Q: What is the target, and where does the binder sit on it?

A: It is a DUF134 domain-containing protein from an Oscillospiraceae bacterium, possibly just one domain of it. The binder, a nanobody, is modelled against a helical face, neighbouring strands and the basic N-terminal tail. Every structure and every effect on binding here comes from computation, with no experiment behind it.

Q: These are the sequences, each numbered sequentially, without an antibody numbering scheme.

Target: MPRPKKCRKVCRMPVADTFVANSAKGEAVVLTVDEYECIRLVDYQGFSQEQCAEYMQVSRATAQLICDTARKKLASALVNGYTIRIEGGDYHLCDGKETHCGCGGCQKYCQRKSDAE

Starting binder: EVQLVESGGGLVQTGGSLRLSCTASGSISSLDTMGWYRQVPGTQYELVAGIRDGDITAYEDSVKGRFTISRDNAKNTLYLQMNSLKPEDTGMYYCAGVRWNSPYDSWGQGTQVTVSS

Predicted starting complex, target first:
């Protein structure tokens, strides 16, 4: 099977990659890194889905689908008591040279190692 | 685990119609988000239409009003009805889906759609 190339621009990796449920069994919902980024931009930063799409360098339809999928996964985790794991997805990190990385003043997190080299 | 197989592609004249089908070897209901993607050679895969849970849809702007995505869990099949086809719709069309607990998509092998003038 060929590997599809779907690259979404992401400002930075999430601070935590696991949110453990204190309830019963160890099933986990997986939020991919690009799904996490959609939630961060839209639901935390207040971007419209169109602004989110522009930032992540994807179509508006793609951003809508990713965000709707992410919201459903989060809702499912809350309702069913699933652990949330954040991993995977097709993405590339912001190179730290953009003036608008959509992080709400997170330029320090968007800095690249190129300054140190 | 879930294998996806596309069918229904072919050669059609401008203004014509095609119906793509994507049949799953496992239960399609385990795939929370599904979509049709297309690739013009040398480009990234672009979402054409997506569907979540069988009723929330997203369409790429250039196909809105002409294409309809639908999902029939009882027949284990995802559909894309393509009407008013244009030469710009030419490409390899892939069915893809993702499980809620996996960081990886399942993808089909693709079906060629060629729209002649």
């Amino acid at each position: 099977m060929p590997r599809p190339k779907k690259c979404r621009k992401v400002c930075r990796m999430p601070v935590a990659d696991t949110f453990v449920a204190n309830s019963a069994k160890g099933e986990a919902v997986v939020l991919t890194v690009d799904e996490y980024e959609c939630i961060r931009l839209v639901d935390y930063q207040g971007f419209s889905q169109e602004q989110c799409a522009e930032y992540m360098q994807v179509s508006r339809a793609t951003a809508q689908l990713i965000c709707d999928t992410a919201r459903k996964k989060l809702a499912s985790a809350l309702v069913n008591g699933y652990t949330i794991r954040i991993e995977g997805g097709d993405y590339h990190l912001c190179d730290g040279k953009e003036t608008h990385c959509g992080c709400g003043g997170c330029q320090k997190y968007c800095q690249r190692k190129s300054d140190a080299e | 685990e879930v294998q996806l197989v596309e069918s229904g592609g072919g050669l059609v004249q401008t203004g014509g119609s095609l119906r793509l089908s994507c049949t799953a070897s496992g239960s399609i209901s385990s795939l929370d988000t599904m979509g049709w993607y297309r690739q013009v050679p040398g480009t990234q895969y672009e979402l054409v239409a997506g569907i979540r849970d069988g009723d929330i849809t997203a369409y790429e702007d250039s196909v809105k009003g002409r294409f309809t995505i639908s999902r029939d869990n009882a027949k284990n099949t995802l559909y894309l009805q393509m009407n008013s086809l244009k030469p710009e719709d030419t490409g390899m069309y892939y069915c893809a889906g993702v499980r809620w607990n996996s960081p990886y998509d399942s993808w089909g092998q693709g079906t060629q759609v060629t729209v002649s003038s």

Each round mutates the best binder so far, the parent. What holds the starting complex together?

A: The binder's framework L47 rests on target A61, T62 and L65, while D61 pairs with target R60. CDR1 and CDR2 meet the helix around target T69 and K72, and CDR3 lies along the strand carrying target V30.

Q: In round 1, does P103→M with D105→W improve predicted binding?

A: No, it makes it far worse, so the parent stays. In CDR3, P103 lies against target V30 and E87, while D105 has no stable partner. The variant cannot be placed reliably, so its contacts are unknown. Added bulk or the loss of proline's rigidity may disturb the loop.

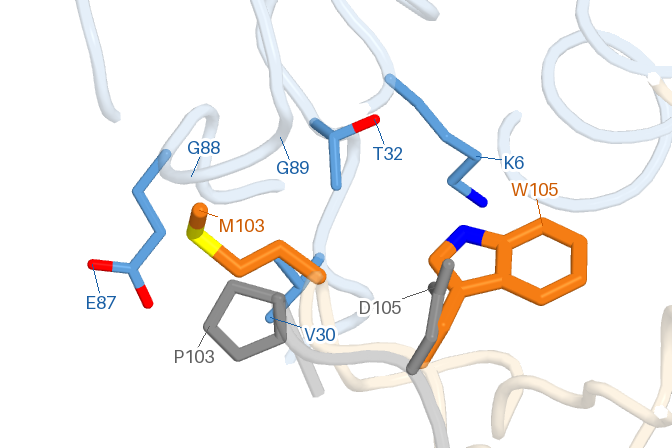
P103→M and D105→W, overlaid on the parent's pose near target V30 and E87, with old side chains gray, new ones orange and target residues blue. These views use one predicted model apiece and draw its polar contacts as dashes; the text goes by what most predictions agree on, which may be fewer bonds.

Q: What's the predicted outcome of round 2, T33→V with R52→T?

A: A large reduction, and both are dropped. CDR1's T33 touches target L65 and hydrogen-bonds to target T69; CDR2's R52 lies on target T69 and K72. Valine lacks the hydroxyl and threonine lacks arginine's reach, but with no dependable pose neither can be singled out.

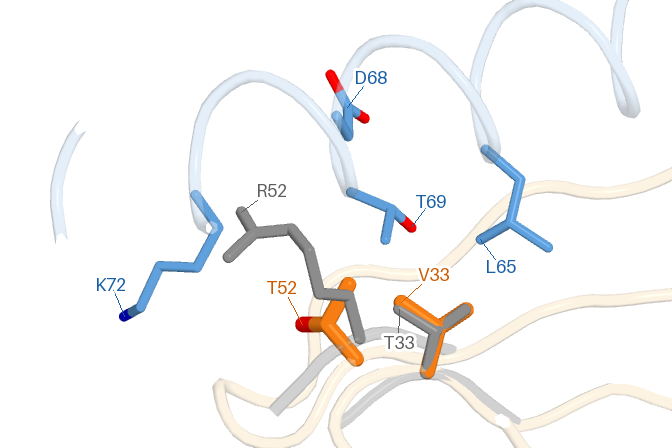
T33→V and R52→T, overlaid on the parent's pose beside target L65, T69 and K72.

Q: What happens to modelled affinity when round 3 introduces R52→E and P103→L?

A: It falls sharply, and the parent stands. Glutamate might seem a better neighbour for target K72, but target D68 is also close and could repel it. Leucine meanwhile replaces the proline against target V30. No convincing complex emerges to separate these possibilities.

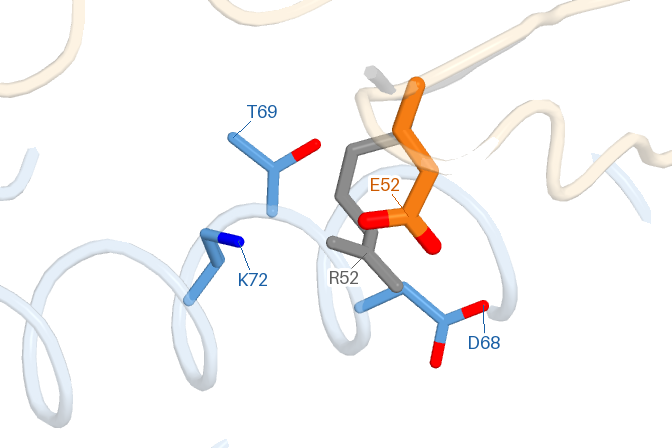
R52→E, overlaid on the parent's pose near target D68, T69 and K72.

Q: Is binding expected to get worse or better in round 4, with Y59→L, S102→L and P103→N?

A: Worse, most likely, so none is kept. CDR2's Y59 only grazes target R60 and A61, and CDR3's S102 grazes target V30. Losing P103's packing could matter more, though the variant's placement is too uncertain to tell.

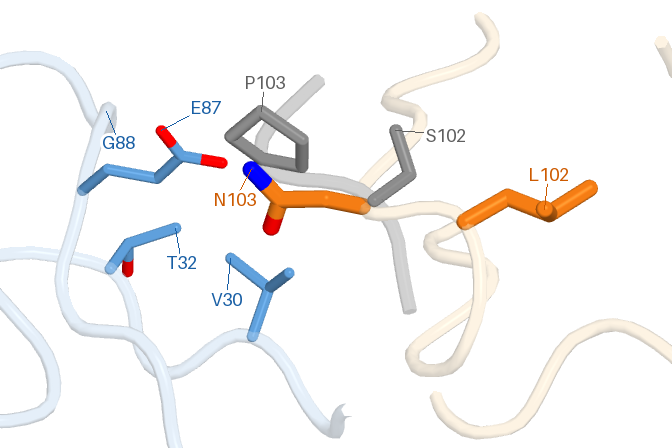
S102→L and P103→N, overlaid on the parent's pose near target V30 and E87.

Q: Does round 5, R52→T with W100→E, improve predicted binding?

A: No, it makes it far worse, and both are discarded. CDR3's W100 covers target E27, A28, V29 and Y82, and its backbone bonds to target V30. Shrinking it along with R52 may remove too much contact at once; the variant has no trustworthy pose.

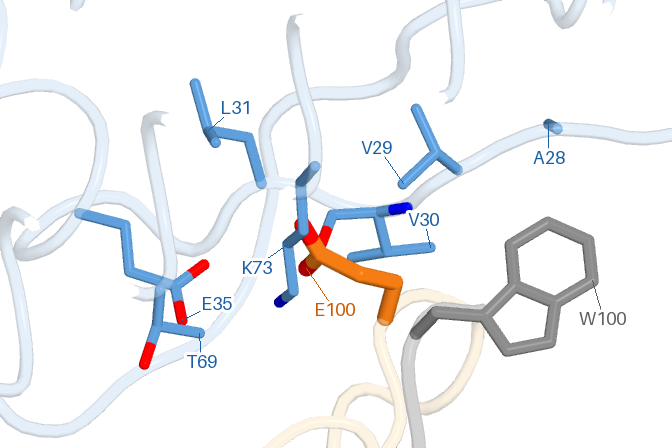
W100→E, overlaid on the parent's pose near target V29, V30 and K73.

Q: What's the computed outcome of D53→E with D105→A in round 6?

A: No meaningful shift, so the parent stays. CDR2's position 53 trades a salt bridge to target K72 for simple packing, and A105 brushes target R3. The framework gains contact with target P2 as W107 leaves target P4, changes that may roughly cancel.

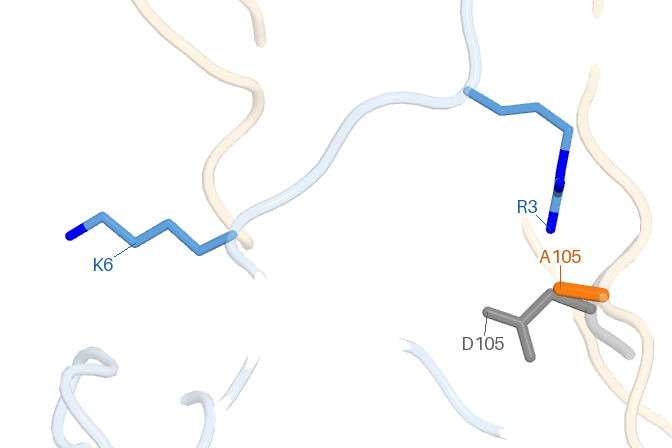
D105→A near target R3 and K6.

Q: What happens to predicted affinity with R52→Q, A58→L and W100→Y in round 7?

A: It falls steeply, and the starting design remains the parent. CDR2's small A58 fits against target A61 and Q64, where leucine could crowd the helix. The other mutations also alter packing residues, and without a reliable pose the cause stays open.

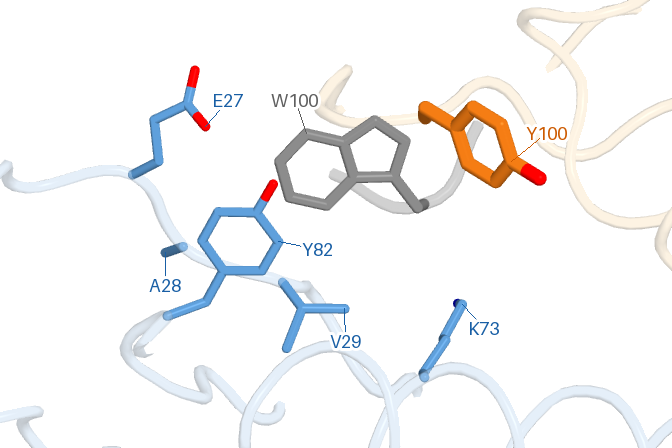
W100→Y, overlaid on the parent's pose near target A28, V29 and Y82.

Q: Round 8 makes V98→R and P103→S. Is modelled binding worse or better?

A: Better, most likely, and this becomes the parent. CDR3's V98 has no steady partner, whereas R98 forms salt bridges with target E35 and D90 and a hydrogen bond with target T32. These plausibly outweigh the nearby positive charges of target K5 and K73. S103 keeps contact with target E87 but not V30, and binder Q109 leaves target M1. The arginine looks influential, though it is not tried alone.

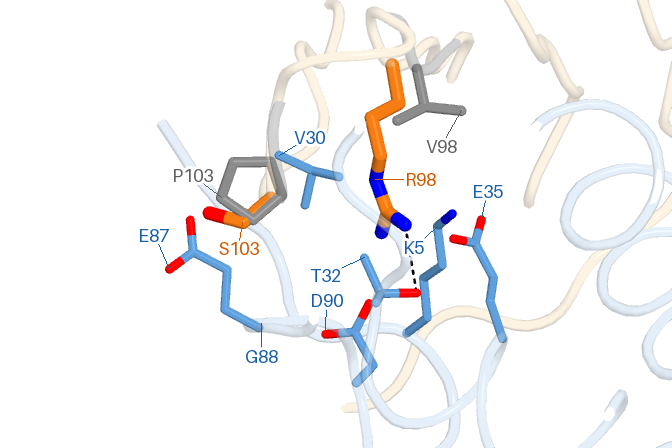
V98→R and P103→S among target T32, E35, E87 and D90.

Q: Does D53→P with D105→A, in round 9, improve predicted binding?

A: No, it makes it far worse, and neither is kept. In this parent, D105 pairs with target K5 and D53 with target K72. Both salt bridges become impossible, and proline may distort CDR2, though no firm pose shows this. D105→A belonged to a neutral pair in round 6, when D105 had no partner.

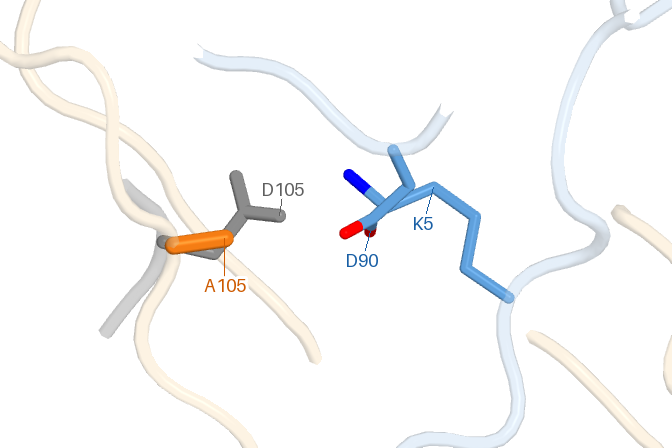
D105→A near target K5 and D90.

Q: What's the predicted outcome of round 10, R52→I with N101→T?

A: An improvement, and both carry forward. R52 lies on target D68 and T69, with its charge near target K72. I52 packs against all of these and target L65, presumably gaining hydrophobic contact while relieving repulsion. Threonine, glutamate and glutamine here accompanied losses, but they are more polar and came with other mutations. CDR3's position 101 only skims target A28 and V30 either way. Elsewhere, binder I56 reaches target K72 and Y59 bonds through its backbone to target R60, while some contacts go, including R98's bridge to target D90.

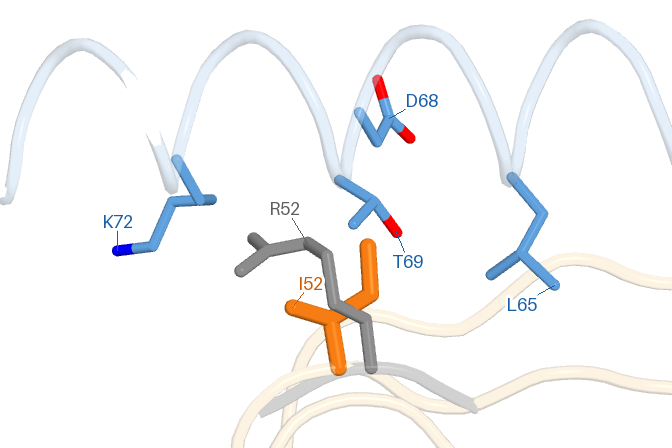
R52→I against target L65, D68, T69 and K72.

Q: What happens to computed affinity with I51→M and S102→R in round 11?

A: It holds steady, as does the parent. Old and new residues alike barely reach the target, CDR2's position 51 at target L65 and position 102 at target V30. The longer side chains apparently find nothing to grip.

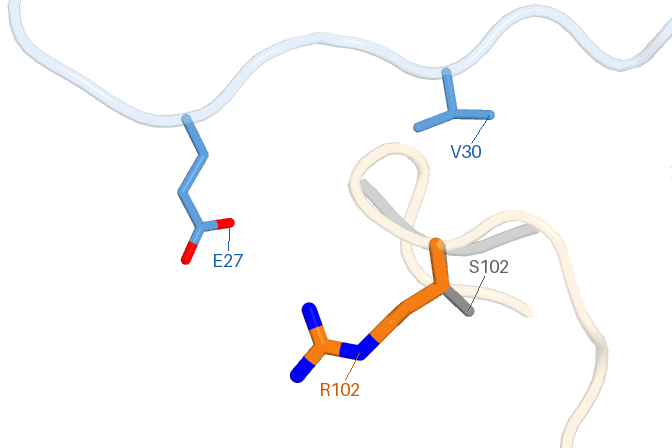
S102→R near target E27 and V30.

Q: Is binding predicted to be worse or better with round 12's T33→V, Y59→V and W100→E?

A: Better, most likely, giving a new parent. V33 gives up the hydrogen bond to target T69 but packs on it and on target L65, which binder A58 now also touches. V59 loses a backbone bond to target R60. W100, here lying on target T69, K72 and K73, gives way to a glutamate that packs on target V29 and K73, hydrogen-bonds to target S76 and retains the backbone bond to target V30. An acid plausibly suits this lysine-rich patch.

T33→V and W100→E each appeared in a large predicted loss, both times with R52→T in the starting design. That companion or the older background may explain the difference.

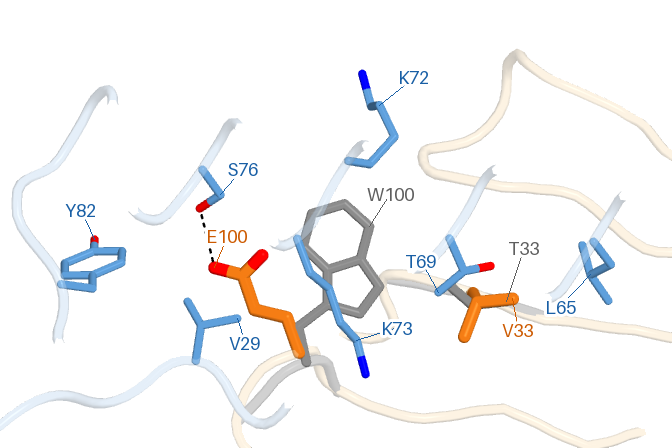
T33→V and W100→E with target V29, L65, T69, K73 and S76.

Q: Does round 13, D32→A with D53→E, improve modelled binding?

A: Yes, and both join the parent. CDR1's D32 has no lasting contact, and A32 just brushes target K73. E53 loses the salt bridge to target K72, hardly touching it, and binder I52 slips off target L65. These contacts don't explain the gain.

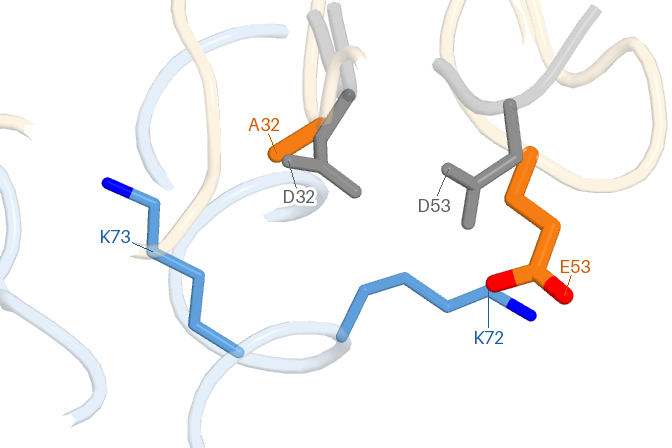
D32→A and D53→E near target K72 and K73.

Q: What's the expected outcome of G50→S with R98→Y in round 14?

A: A large reduction, so the parent stays. Tyrosine cannot reproduce R98's salt bridge to target E35. Serine also adds a side chain where CDR2's G50 just meets target L65. Either could be costly, and the variant finds no credible pose.

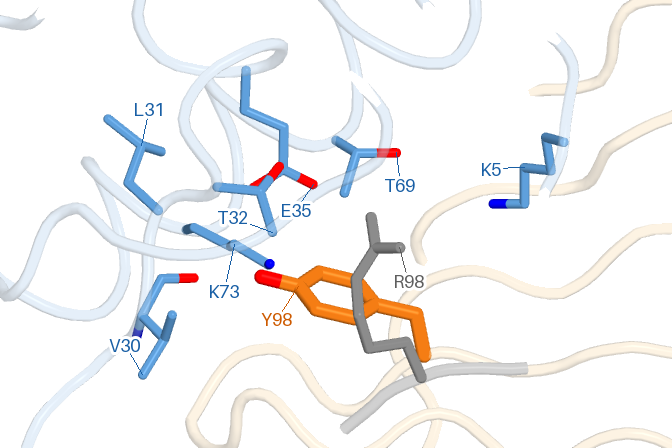
R98→Y, overlaid on the parent's pose near target T32, E35 and K73.

Q: What happens to predicted affinity with E100→D and D105→H in round 15?

A: It falls, and both are dropped. The shorter D100 keeps the backbone bond to target V30 and packing on target K73, but misses target V29 and S76. H105 loses the salt bridge to target K5 and finds no replacement.

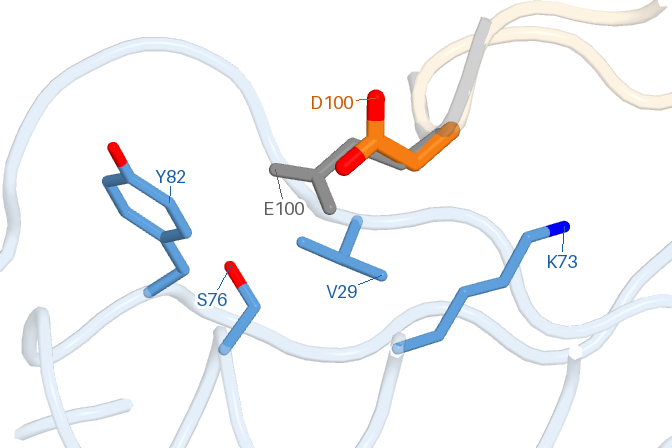
E100→D near target V29, K73 and S76.

Q: Is computed binding worse or better with I52→V and E100→P in round 16?

A: Most likely neither, and the parent is unchanged. V52 still packs on target D68, T69 and K72, and binder I56 gains target D68. P100 keeps only the backbone bond to target V30. That suggests glutamate's side-chain contacts are dispensable here, and points toward D105→H as the cost in round 15, without isolating it.

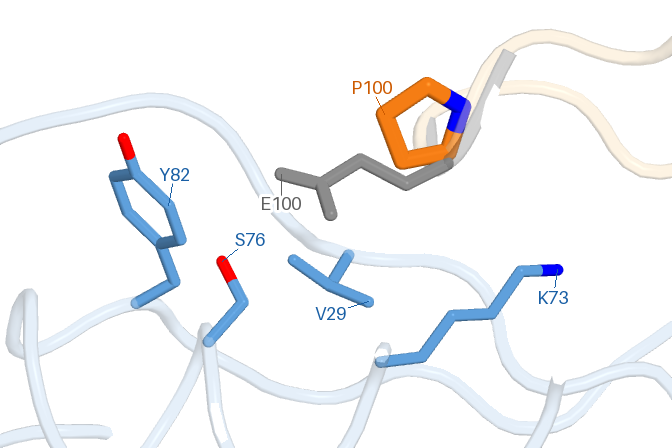
E100→P near target V29, K73 and S76.

Q: Does round 17, T101→N with S102→M, improve predicted binding?

A: No, it's roughly neutral, so neither is kept. Both positions stay at the fringe, near target V30. Binder Y45 and G108 gain backbone bonds to target K6 and R3 respectively, while S103 loses one to target G89, perhaps an even trade.

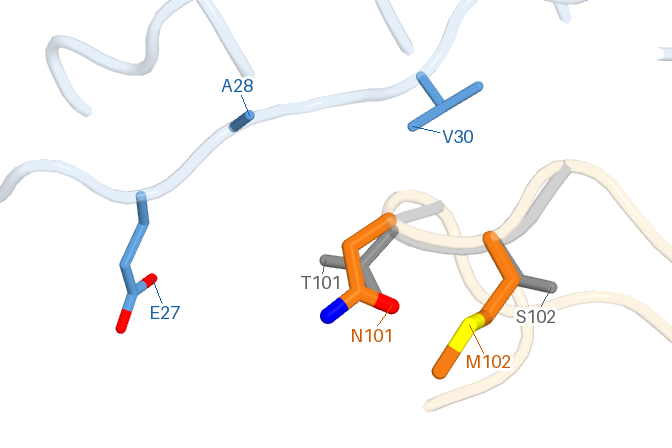
T101→N and S102→M near target E27, A28 and V30.

Q: Which design comes out best overall?

A: The round 13 design, predicted to bind far better than the start, with a confidently modelled interface. It carries D32→A, T33→V, R52→I, D53→E, Y59→V, V98→R, W100→E, N101→T and P103→S.

Final binder: EVQLVESGGGLVQTGGSLRLSCTASGSISSLAVMGWYRQVPGTQYELVAGIIEGDITAVEDSVKGRFTISRDNAKNTLYLQMNSLKPEDTGMYYCAGRRETSSYDSWGQGTQVTVSS

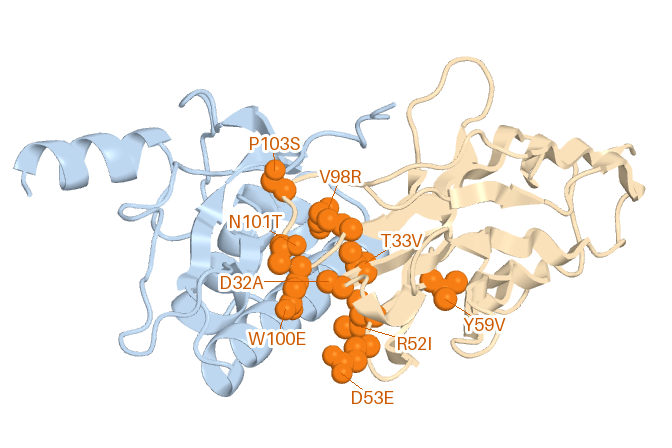
The whole final complex, with the target pale blue, the binder pale orange and side chains that differ from the start as orange spheres.

Q: So what does this target want from a binder?

A: On the helix around target L65 and T69, the predictions favor compact hydrophobic residues: V33, isoleucine or valine at 52, and the retained L47 and A58. Around them they favor matched charges, with binder R98 facing target E35, D105 facing target K5 and D61 facing target R60. CDR3 bonds through its backbone to target V30 from position 100, where glutamate or proline serves, and to target G89 from S103. Positions 51, 101 and 102 appear to contribute little.

The predictions lean against removing the charge at 98 or a paired D105, and against proline at 53. Polar residues at 52, larger residues at 50 or 58, and side chains larger than serine replacing P103 are also suspect. Since mutations always come in groups, each of these preferences is an inference that may change with the surrounding design.